Scientist: A lysine on a loop of our target sits ringed by acidic side chains from an antibody Fv. The target is T cell receptor alpha variable 36/delta variable 7.

Its sequence is: MMKCPQALLAIFWLLLSWVSSEDKVVQSPLSLVVHEGDTVTLNCSYEVTNFRSLLWYKQEKKAPTFLFMLTSSGIEKKSGRLSSILDKKELFSILNITATQTGDSAIYLCAVE

The starting Fv is: VH: QVQLKESGPGLVAPSQSLSITCTVSGFSFTNYRDNWVRQPPGKGLEWLGMIDWEGDTAYNSALKSRLSISKDNSKSQVFLKMNSLHTDDTARYYCARRGVLALEYWGQGTTLTVSS VL: DIQMTQSPASLSASVGETVTITCRASGNIYNRLAWYQQKQGKSPQLLVYYSYNLEDGVPSRFSGSGSGTQYSLKINSLQPEDFGSYYCQHTYNPPKTFGGGTKLEIK

The predicted pose of the binder on its target:
Amino acid sequence: MMKCPQALLAIFWLLLSWVSSEDKVVQSPLSLVVHEGDTVTLNCSYEVTNFRSLLWYKQEKKAPTFLFMLTSSGIEKKSGRLSSILDKKELFSILNITATQTGDSAIYLCAVE
Amino acid sequence: QVQLKESGPGLVAPSQSLSITCTVSGFSFTNYRDNWVRQPPGKGLEWLGMIDWEGDTAYNSALKSRLSISKDNSKSQVFLKMNSLHTDDTARYYCARRGVLALEYWGQGTTLTVSS
Amino acid sequence: DIQMTQSPASLSASVGETVTITCRASGNIYNRLAWYQQKQGKSPQLLVYYSYNLEDGVPSRFSGSGSGTQYSLKINSLQPEDFGSYYCQHTYNPPKTFGGGTKLEIK
Repeated sequence: MMKCPQALLAIFWLLLSWVSSEDKVVQSPLSLVVHEGDTVTLNCSYEVTNFRSLLWYKQEKKAPTFLFMLTSSGIEKKSGRLSSILDKKELFSILNITATQTGDSAIYLCAVE
Repeated sequence: QVQLKESGPGLVAPSQSLSITCTVSGFSFTNYRDNWVRQPPGKGLEWLGMIDWEGDTAYNSALKSRLSISKDNSKSQVFLKMNSLHTDDTARYYCARRGVLALEYWGQGTTLTVSS
Repeated sequence: DIQMTQSPASLSASVGETVTITCRASGNIYNRLAWYQQKQGKSPQLLVYYSYNLEDGVPSRFSGSGSGTQYSLKINSLQPEDFGSYYCQHTYNPPKTFGGGTKLEIK
């Protein structure tokens, strides 16, 4: 019997405090409700001085868990049902979650160094 | 305040070349991209191309062979060149600066008429 | 190249009505879609970026939505200043093409 539970994925804005006040990191969507089995795409767009790396974290409770660090364009990083790419020309990263489960309900954070 | 202003020849004969200058003033971030967009009379917007902060360019695929975008950072200017003009190149030409995800700043545009 | 199909091409509505304009992309654009308003004789003005984020100063009666290949702009409770032309643009990979536009006219 197919279940249709909903999973809430929340994303927060993260500003890099080490760099100038003009730096921006924009995550989207801010929140999302999906059914189990869906594929979810989370985006992080950035405009920062002296880019070094982009990091994805998952936060279920209090402490974030590291997912990926990306430094180069076009290289897909993959871990289980999660994958991520970086585009250094268009200044964004995508985090993909395939075959979503209720355990994927979390806050997903993007940080840029 | 970021401001963009286009200047160009106004009227050009067919088969000739177009050169339009966009002058950018005000504060700008290092990761801005400058874009060219045109609008024929009574028609929609057509993206022509862009140049990024590193000088790398991208162009509308249908027009790529006729387009060239360049810039002079010391003068805060971006240039559009289009060769082999046709009468259907008659349009208002805009420069626009892209922020994070969209074209935030637009010039007022300059009209090009191509006729003999 | 990703093509944008915008509909309707024209729309007549009365002040106070709610209208919806749609754009379909020929491929996934990952919510990298902007909406612009253009009043006659003026430059385009950004309304919405990244599918649903309102630009500063845009009234809350505007809202954007969509994902994948299907996107919409909704204008609740139309005001006289909302009449004009509307364009979507994908902002994913070059070429960053526009939709064909929608002319919104007073009925």

How do they meet?

Colleague: All structures and outcomes here are computed rather than measured, with each effect drawn from comparing predicted interfaces. H: and L: mark the binder's heavy and light chains, target residues have no prefix, and numbering is sequential along each chain.

That lysine, Lys89, forms salt bridges with H:Asp52, H:Glu54 and H:Asp56. Its neighbor Glu90 pairs with H:Arg98 and L:Lys96, while light-chain tyrosines lie against the target's strands.

Scientist: The first trial is L:Y92H+L:P94N. L:Tyr92 rests against Phe92, and L:Pro94 grazes Glu90. Is the pair expected to increase affinity?

Colleague: No; essentially no change is expected, so the start remains our baseline. The histidine only brushes Glu90 and Phe92, and the asparagine grazes Glu90. L:Arg32 gains a hydrogen bond to Asn43, which may offset the looser packing.

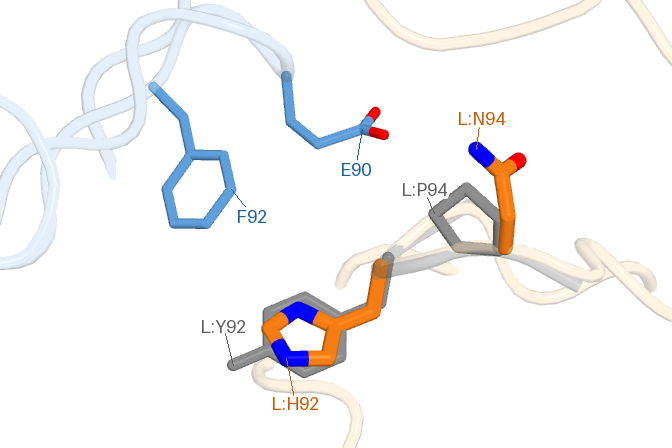
L:Y92H+L:P94N beside Glu90 and Phe92, with old side chains gray, new ones orange and target residues blue. Each close-up shows one of several predicted models, with close polar atoms joined by dashes; the text goes by what most predictions agree on, which may be fewer bonds.

Scientist: In H:D56L+H:L101Y+L:N53Q, the old aspartate pairs with Lys89, the leucine skims Val26 and Ser45, and the asparagine skims Ser28. True or false: this strengthens binding.

Colleague: False; predicted binding gets weaker. The Fv has no reliable placement, so there are no new contacts to read. Removing a charge partner of Lys89 is a plausible cause, but the swaps cannot be separated.

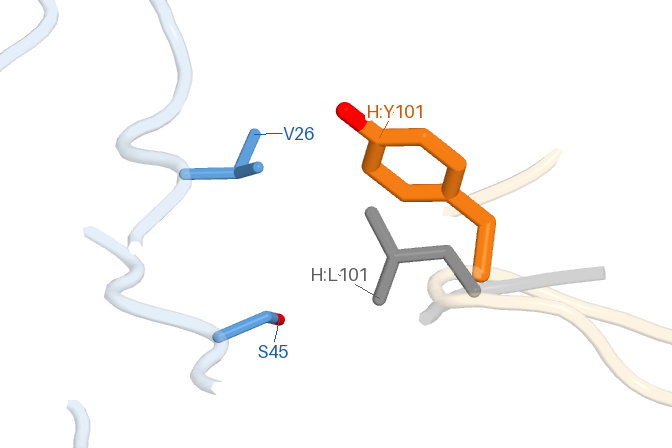
H:L101Y with Val26 and Ser45.

Scientist: L:Glu55, in CDR-L2, has no lasting contact with the target. Does L:E55A weaken or strengthen the grip?

Colleague: It strengthens the predicted grip and joins the baseline. Alanine makes no lasting contact either, though H:Phe29 now meets Lys24 and L:Arg32 hydrogen-bonds to Asn43. The effect seems indirect, and the contacts don't show how it arises.

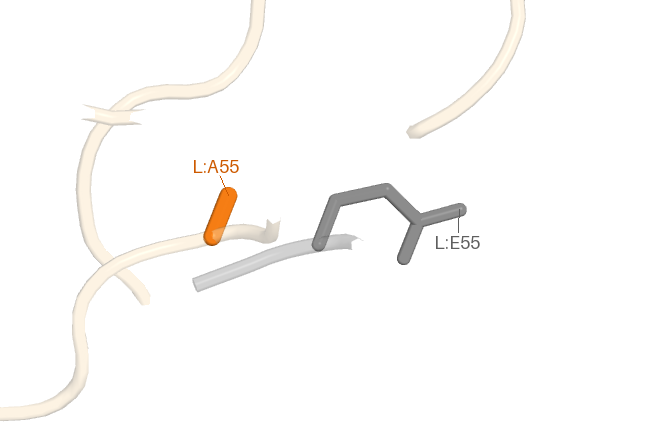
L:E55A, with no target residue near enough to draw.

Scientist: H:Val100, in CDR-H3, sits against Ser45 and Glu47. Is binding lost with H:V100F?

Colleague: No, it's predicted to be preserved, and the baseline keeps valine. The ring also reaches Lys24, Val26 and Tyr46, but covering more of this largely polar surface apparently adds little.

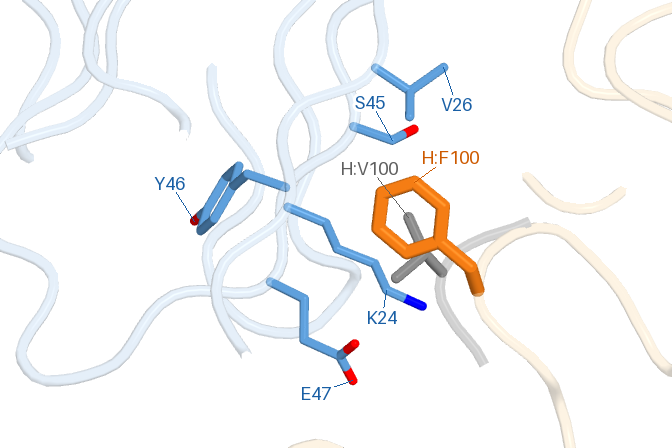
H:V100F with Lys24, Val26, Ser45, Tyr46 and Glu47.

Scientist: L:Asn53 now hydrogen-bonds to Ser28. True or false: L:N53R would cost some binding.

Colleague: True, a large loss is predicted, and no dependable pose emerges. A short amide suits a serine hydroxyl, whereas a long, charged arginine may not fit against this strand. Asparagine stays.

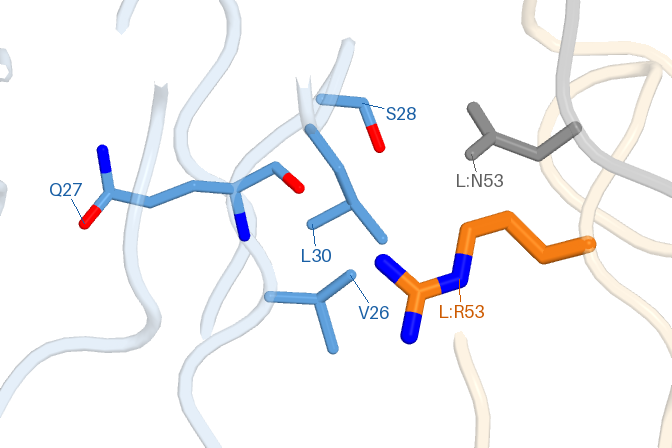
L:N53R with Val26, Gln27, Ser28 and Leu30.

Scientist: H:Tyr32, in CDR-H1, makes no consistent target contact. Does binding rise after H:Y32P?

Colleague: Yes, predicted binding rises, and the swap is carried forward. Proline stays off the target too, but H:Phe27 meets Glu22, H:Arg33 forms a salt bridge with Glu47, and H:Val100 reaches Lys24. Proline restricts the backbone, so it may hold the loop in a shape that presents its neighbors better.

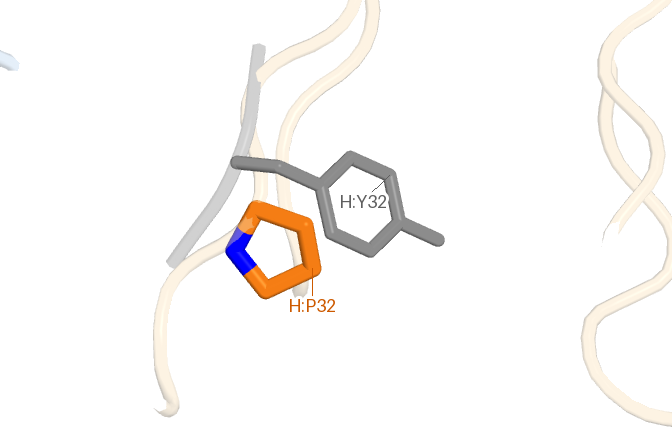
H:Y32P, with no target residue within drawing range.

Scientist: L:Tyr52 starts out against Ser28 and Pro29 but has no stable contact in this baseline. Is L:Y52F expected to increase affinity?

Colleague: No; about the same affinity is expected, and the baseline stands. Phenylalanine leans on Pro29, and L:Tyr50 gains packing against Asn43 as L:Arg32 loses it. The hydroxyl seems dispensable here.

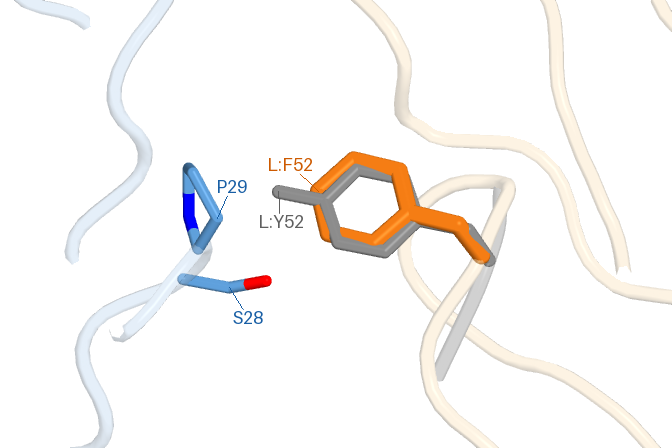
L:Y52F with Ser28 and Pro29.

Scientist: H:Asp56, in CDR-H2, lies against Lys89 and pairs with its charge. True or false: H:D56N strengthens binding.

Colleague: False; modelled binding gets weaker. Asparagine only grazes Lys89, H:Asp52 also loses its salt bridge, and L:Arg32 loses its packing against Asn43. Since the amide is nearly the same size as the acid, the negative charge probably matters.

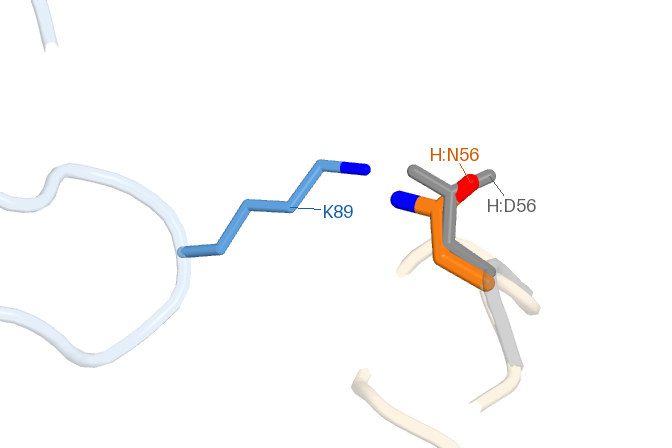
H:D56N with Lys89.

Scientist: Back in CDR-L3, L:Tyr92 rests on Phe92. Does L:Y92R weaken or strengthen the grip?

Colleague: It weakens it in the prediction, even though arginine keeps the Phe92 contact and adds a salt bridge with Asp87. L:Arg32 again loses its packing against Asn43. Perhaps the new ion pair cannot repay the cost of taking those charges out of water.

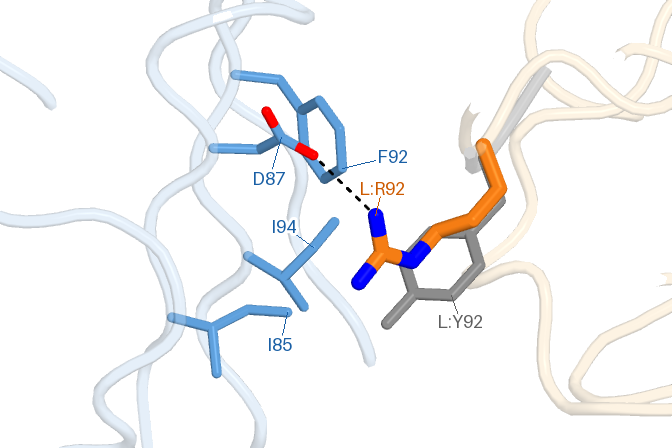
L:Y92R with Ile85, Asp87, Phe92 and Ile94.

Scientist: Next is H:W53Y+H:G99R+L:Y30W. H:Trp53 contacts Lys89 and Leu91, and H:Gly99 grazes Glu47. L:Tyr30 covers Thr41 and Ile94, with its backbone hydrogen-bonded to Asn43. Is binding lost?

Colleague: Yes, predicted binding declines sharply. Neither new aromatic holds a steady contact. H:Arg99 pairs with Glu47 but presses close to the positive Lys24, while H:Arg33 loses its own bridge to Glu47. Lost packing and charge repulsion could both contribute, and no single swap can be blamed.

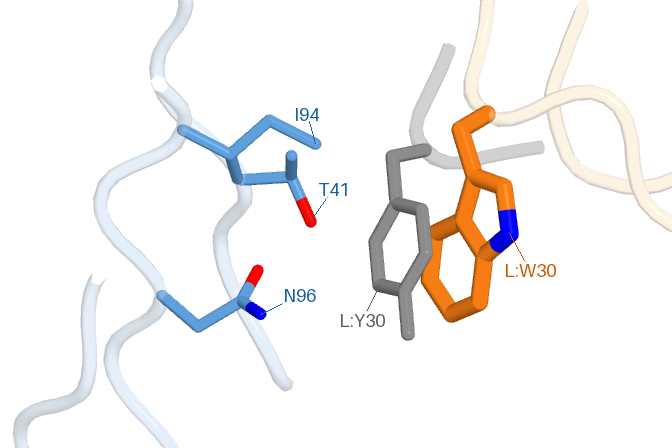
L:Y30W with Thr41, Ile94 and Asn96.

Scientist: L:Asn31 lightly touches Thr41 and Asn43, and L:Tyr92 still lies on Phe92. True or false: L:N31D+L:Y92M would cost some binding.

Colleague: True, a loss is predicted. Aspartate keeps the same light contacts, methionine leaves Phe92 and just brushes Glu90, and L:Arg32 loses its Asn43 packing. Position L:92 may prefer a ring, since histidine is tolerated and arginine is not, but this pair doesn't isolate that.

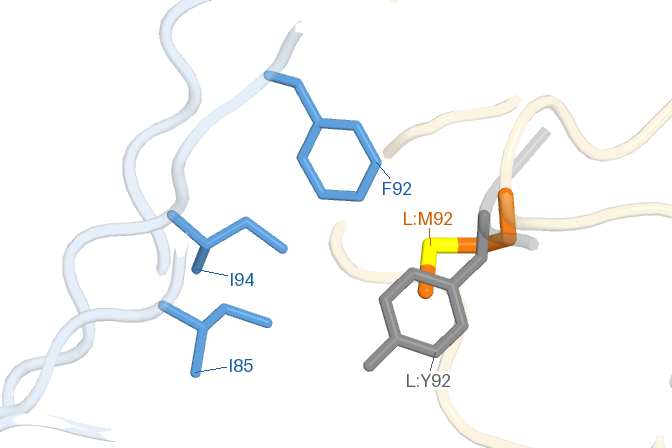
L:Y92M with Ile85, Phe92 and Ile94.

Scientist: H:Arg33 bridges to Glu47 and hydrogen-bonds to the backbone of Glu90. Does binding rise after H:R33V?

Colleague: No, it falls in the prediction. Valine makes no stable contact, and H:Val100 also comes off Glu47. The backbones of H:Thr30 and H:Asn31 bond to Glu47 instead, but apparently cannot replace a long, positive side chain linking the target's strand and loop.

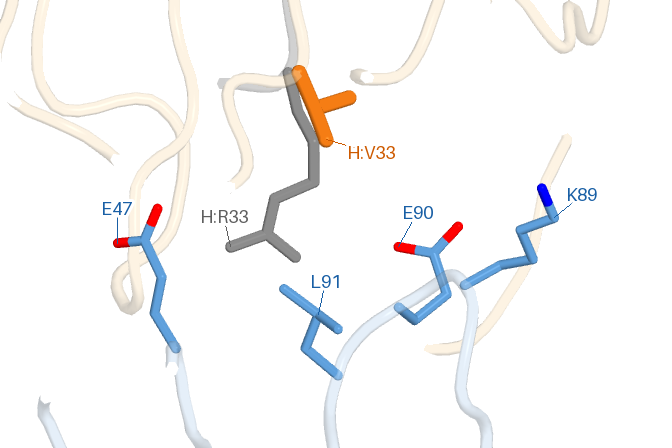
H:R33V with Glu47, Lys89, Glu90 and Leu91.

Scientist: The baseline still has H:Asp56 paired with Lys89 and L:Tyr52 without a regular partner. Is H:D56E+L:Y52M expected to increase affinity?

Colleague: No; a large decrease is expected. Glutamate hardly reaches Lys89, methionine skims Pro29, and H:Glu54 loses its salt bridge. The charge is conserved, so side-chain length may matter around this lysine, though methionine could share the blame.

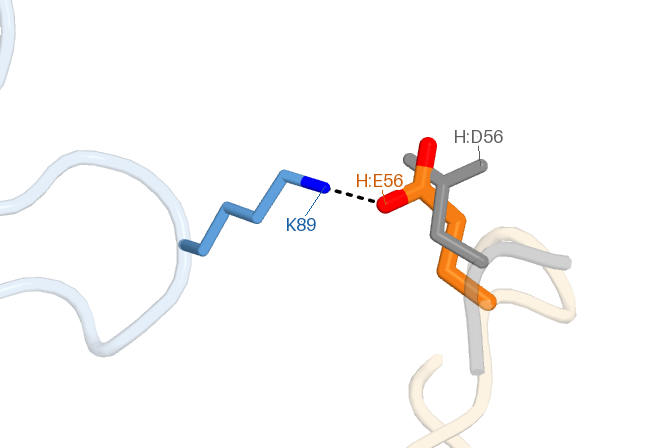
H:D56E with Lys89.

Scientist: H:Phe29 now only brushes Glu22, Lys24 and Glu47, while L:Pro94 sits against Glu90. True or false: H:F29P+L:P94S strengthens binding.

Colleague: True, predicted binding improves, and both swaps enter the baseline. The new proline just touches Glu47, and the serine just touches Glu90. H:Thr30 gains a hydrogen bond to the Glu22 backbone, while H:Trp53 leaves Lys89. A reshaped CDR-H1 may be the reason, but either swap could be responsible.

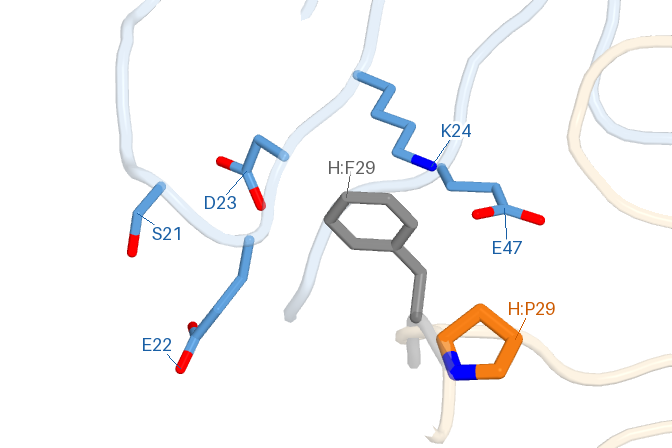
H:F29P with Ser21, Glu22, Asp23, Lys24 and Glu47.

Scientist: In this baseline H:Val100 contacts Lys24, Val26, Ser45 and Glu47. Does H:V100F weaken or strengthen the grip here?

Colleague: It weakens the modelled grip. The ring adds Tyr46, but H:Thr30 and H:Asn31 lose contacts with Val48, and H:Arg33 loses its bond to the Glu90 backbone. Bulk that is neutral in the earlier setting may now disturb CDR-H1.

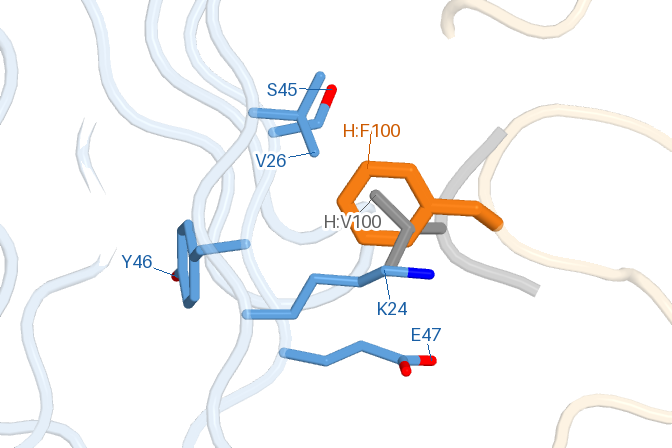
H:V100F among Lys24, Val26, Ser45, Tyr46 and Glu47.

Scientist: H:Gly99 makes only glancing contact with Glu47. Is binding lost with H:G99R alone?

Colleague: Yes, computed binding declines. Arginine pairs with Glu47 and bonds to the Glu22 backbone, but again crowds Lys24. H:Thr30 loses its bond to Glu22, and L:Tyr30 loses its Thr41 packing and Asn43 bond. Repulsion and displaced neighbors probably outweigh the gains, so glycine stays.

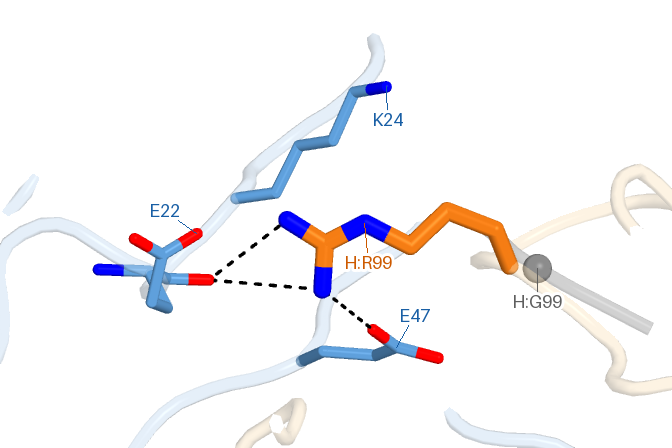
H:G99R with Glu22, Lys24 and Glu47.

Scientist: Consider H:D52W+L:I29V+L:Y30W. H:Asp52 pairs with Lys89, and L:Ile29 has no steady partner. L:Tyr30 covers Thr41, Ile94 and Asn96, with a backbone bond to Asn43. True or false: this would cost some binding.

Colleague: False; it is predicted to gain binding and becomes the baseline. H:Trp52 lies against Lys89 and hydrogen-bonds to its backbone. L:Trp30 keeps the tyrosine's contacts, L:Val29 stays off the target, and some contacts go, including H:Trp53 with Leu91. An indole may suit the lysine's hydrocarbon stem while the remaining acids meet its charge, but the credit belongs to the set.

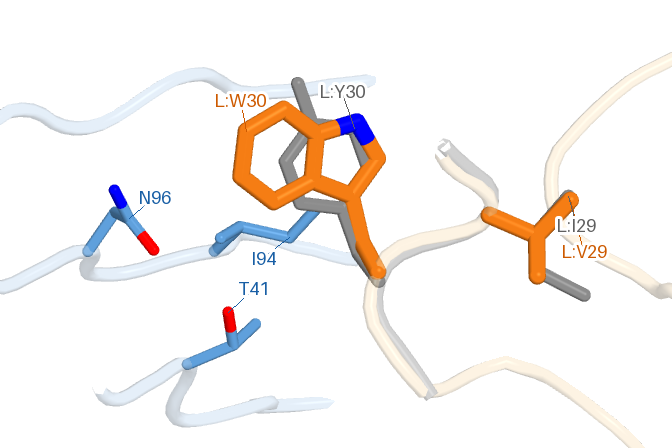
L:Y30W+L:I29V with Thr41, Ile94 and Asn96.

Scientist: Which design is best overall?

Colleague: That one, carrying H:F29P+H:Y32P+H:D52W+L:I29V+L:Y30W+L:E55A+L:P94S. Its predicted binding is far better than the start's, with moderate confidence in the interface.

Its sequence is: VH: QVQLKESGPGLVAPSQSLSITCTVSGFSPTNPRDNWVRQPPGKGLEWLGMIWWEGDTAYNSALKSRLSISKDNSKSQVFLKMNSLHTDDTARYYCARRGVLALEYWGQGTTLTVSS VL: DIQMTQSPASLSASVGETVTITCRASGNVWNRLAWYQQKQGKSPQLLVYYSYNLADGVPSRFSGSGSGTQYSLKINSLQPEDFGSYYCQHTYNSPKTFGGGTKLEIK

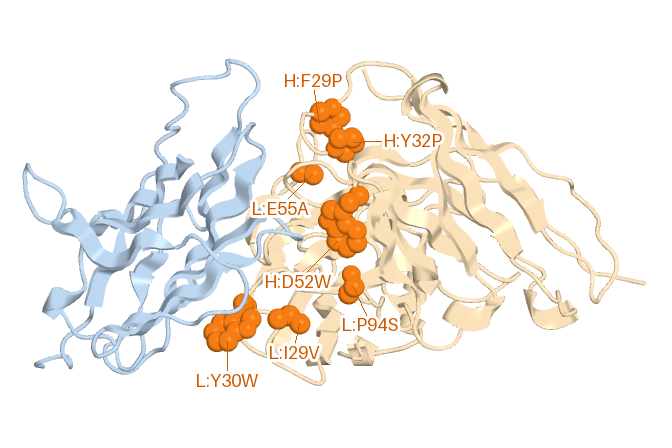
The whole final complex, with the target pale blue, the binder pale orange and side chains that differ from the start as orange spheres.

Scientist: So what does this target want from a binder?

Colleague: The predictions favor matched charges around its Lys89 loop. That means a short acid at H:56, alongside H:Glu54, for Lys89, and arginine at H:33 linking Glu47 to the Glu90 backbone. H:Arg98 and L:Lys96 pair with Glu90, though no trial tests them. Tryptophan can replace the acid at H:52, at least with its companion swaps.

On the strands, they favor aromatics at L:30 over Thr41 and Ile94 and at L:92 against Phe92, a short amide at L:53 for Ser28, and small residues at H:99 and H:100. Proline at H:32 and alanine at L:55 help without steady contacts of their own.

They argue against neutralizing H:56, shortening H:33 to valine, adding bulk at H:100, and placing arginine at L:53, L:92 or H:99, even where it makes a new salt bridge.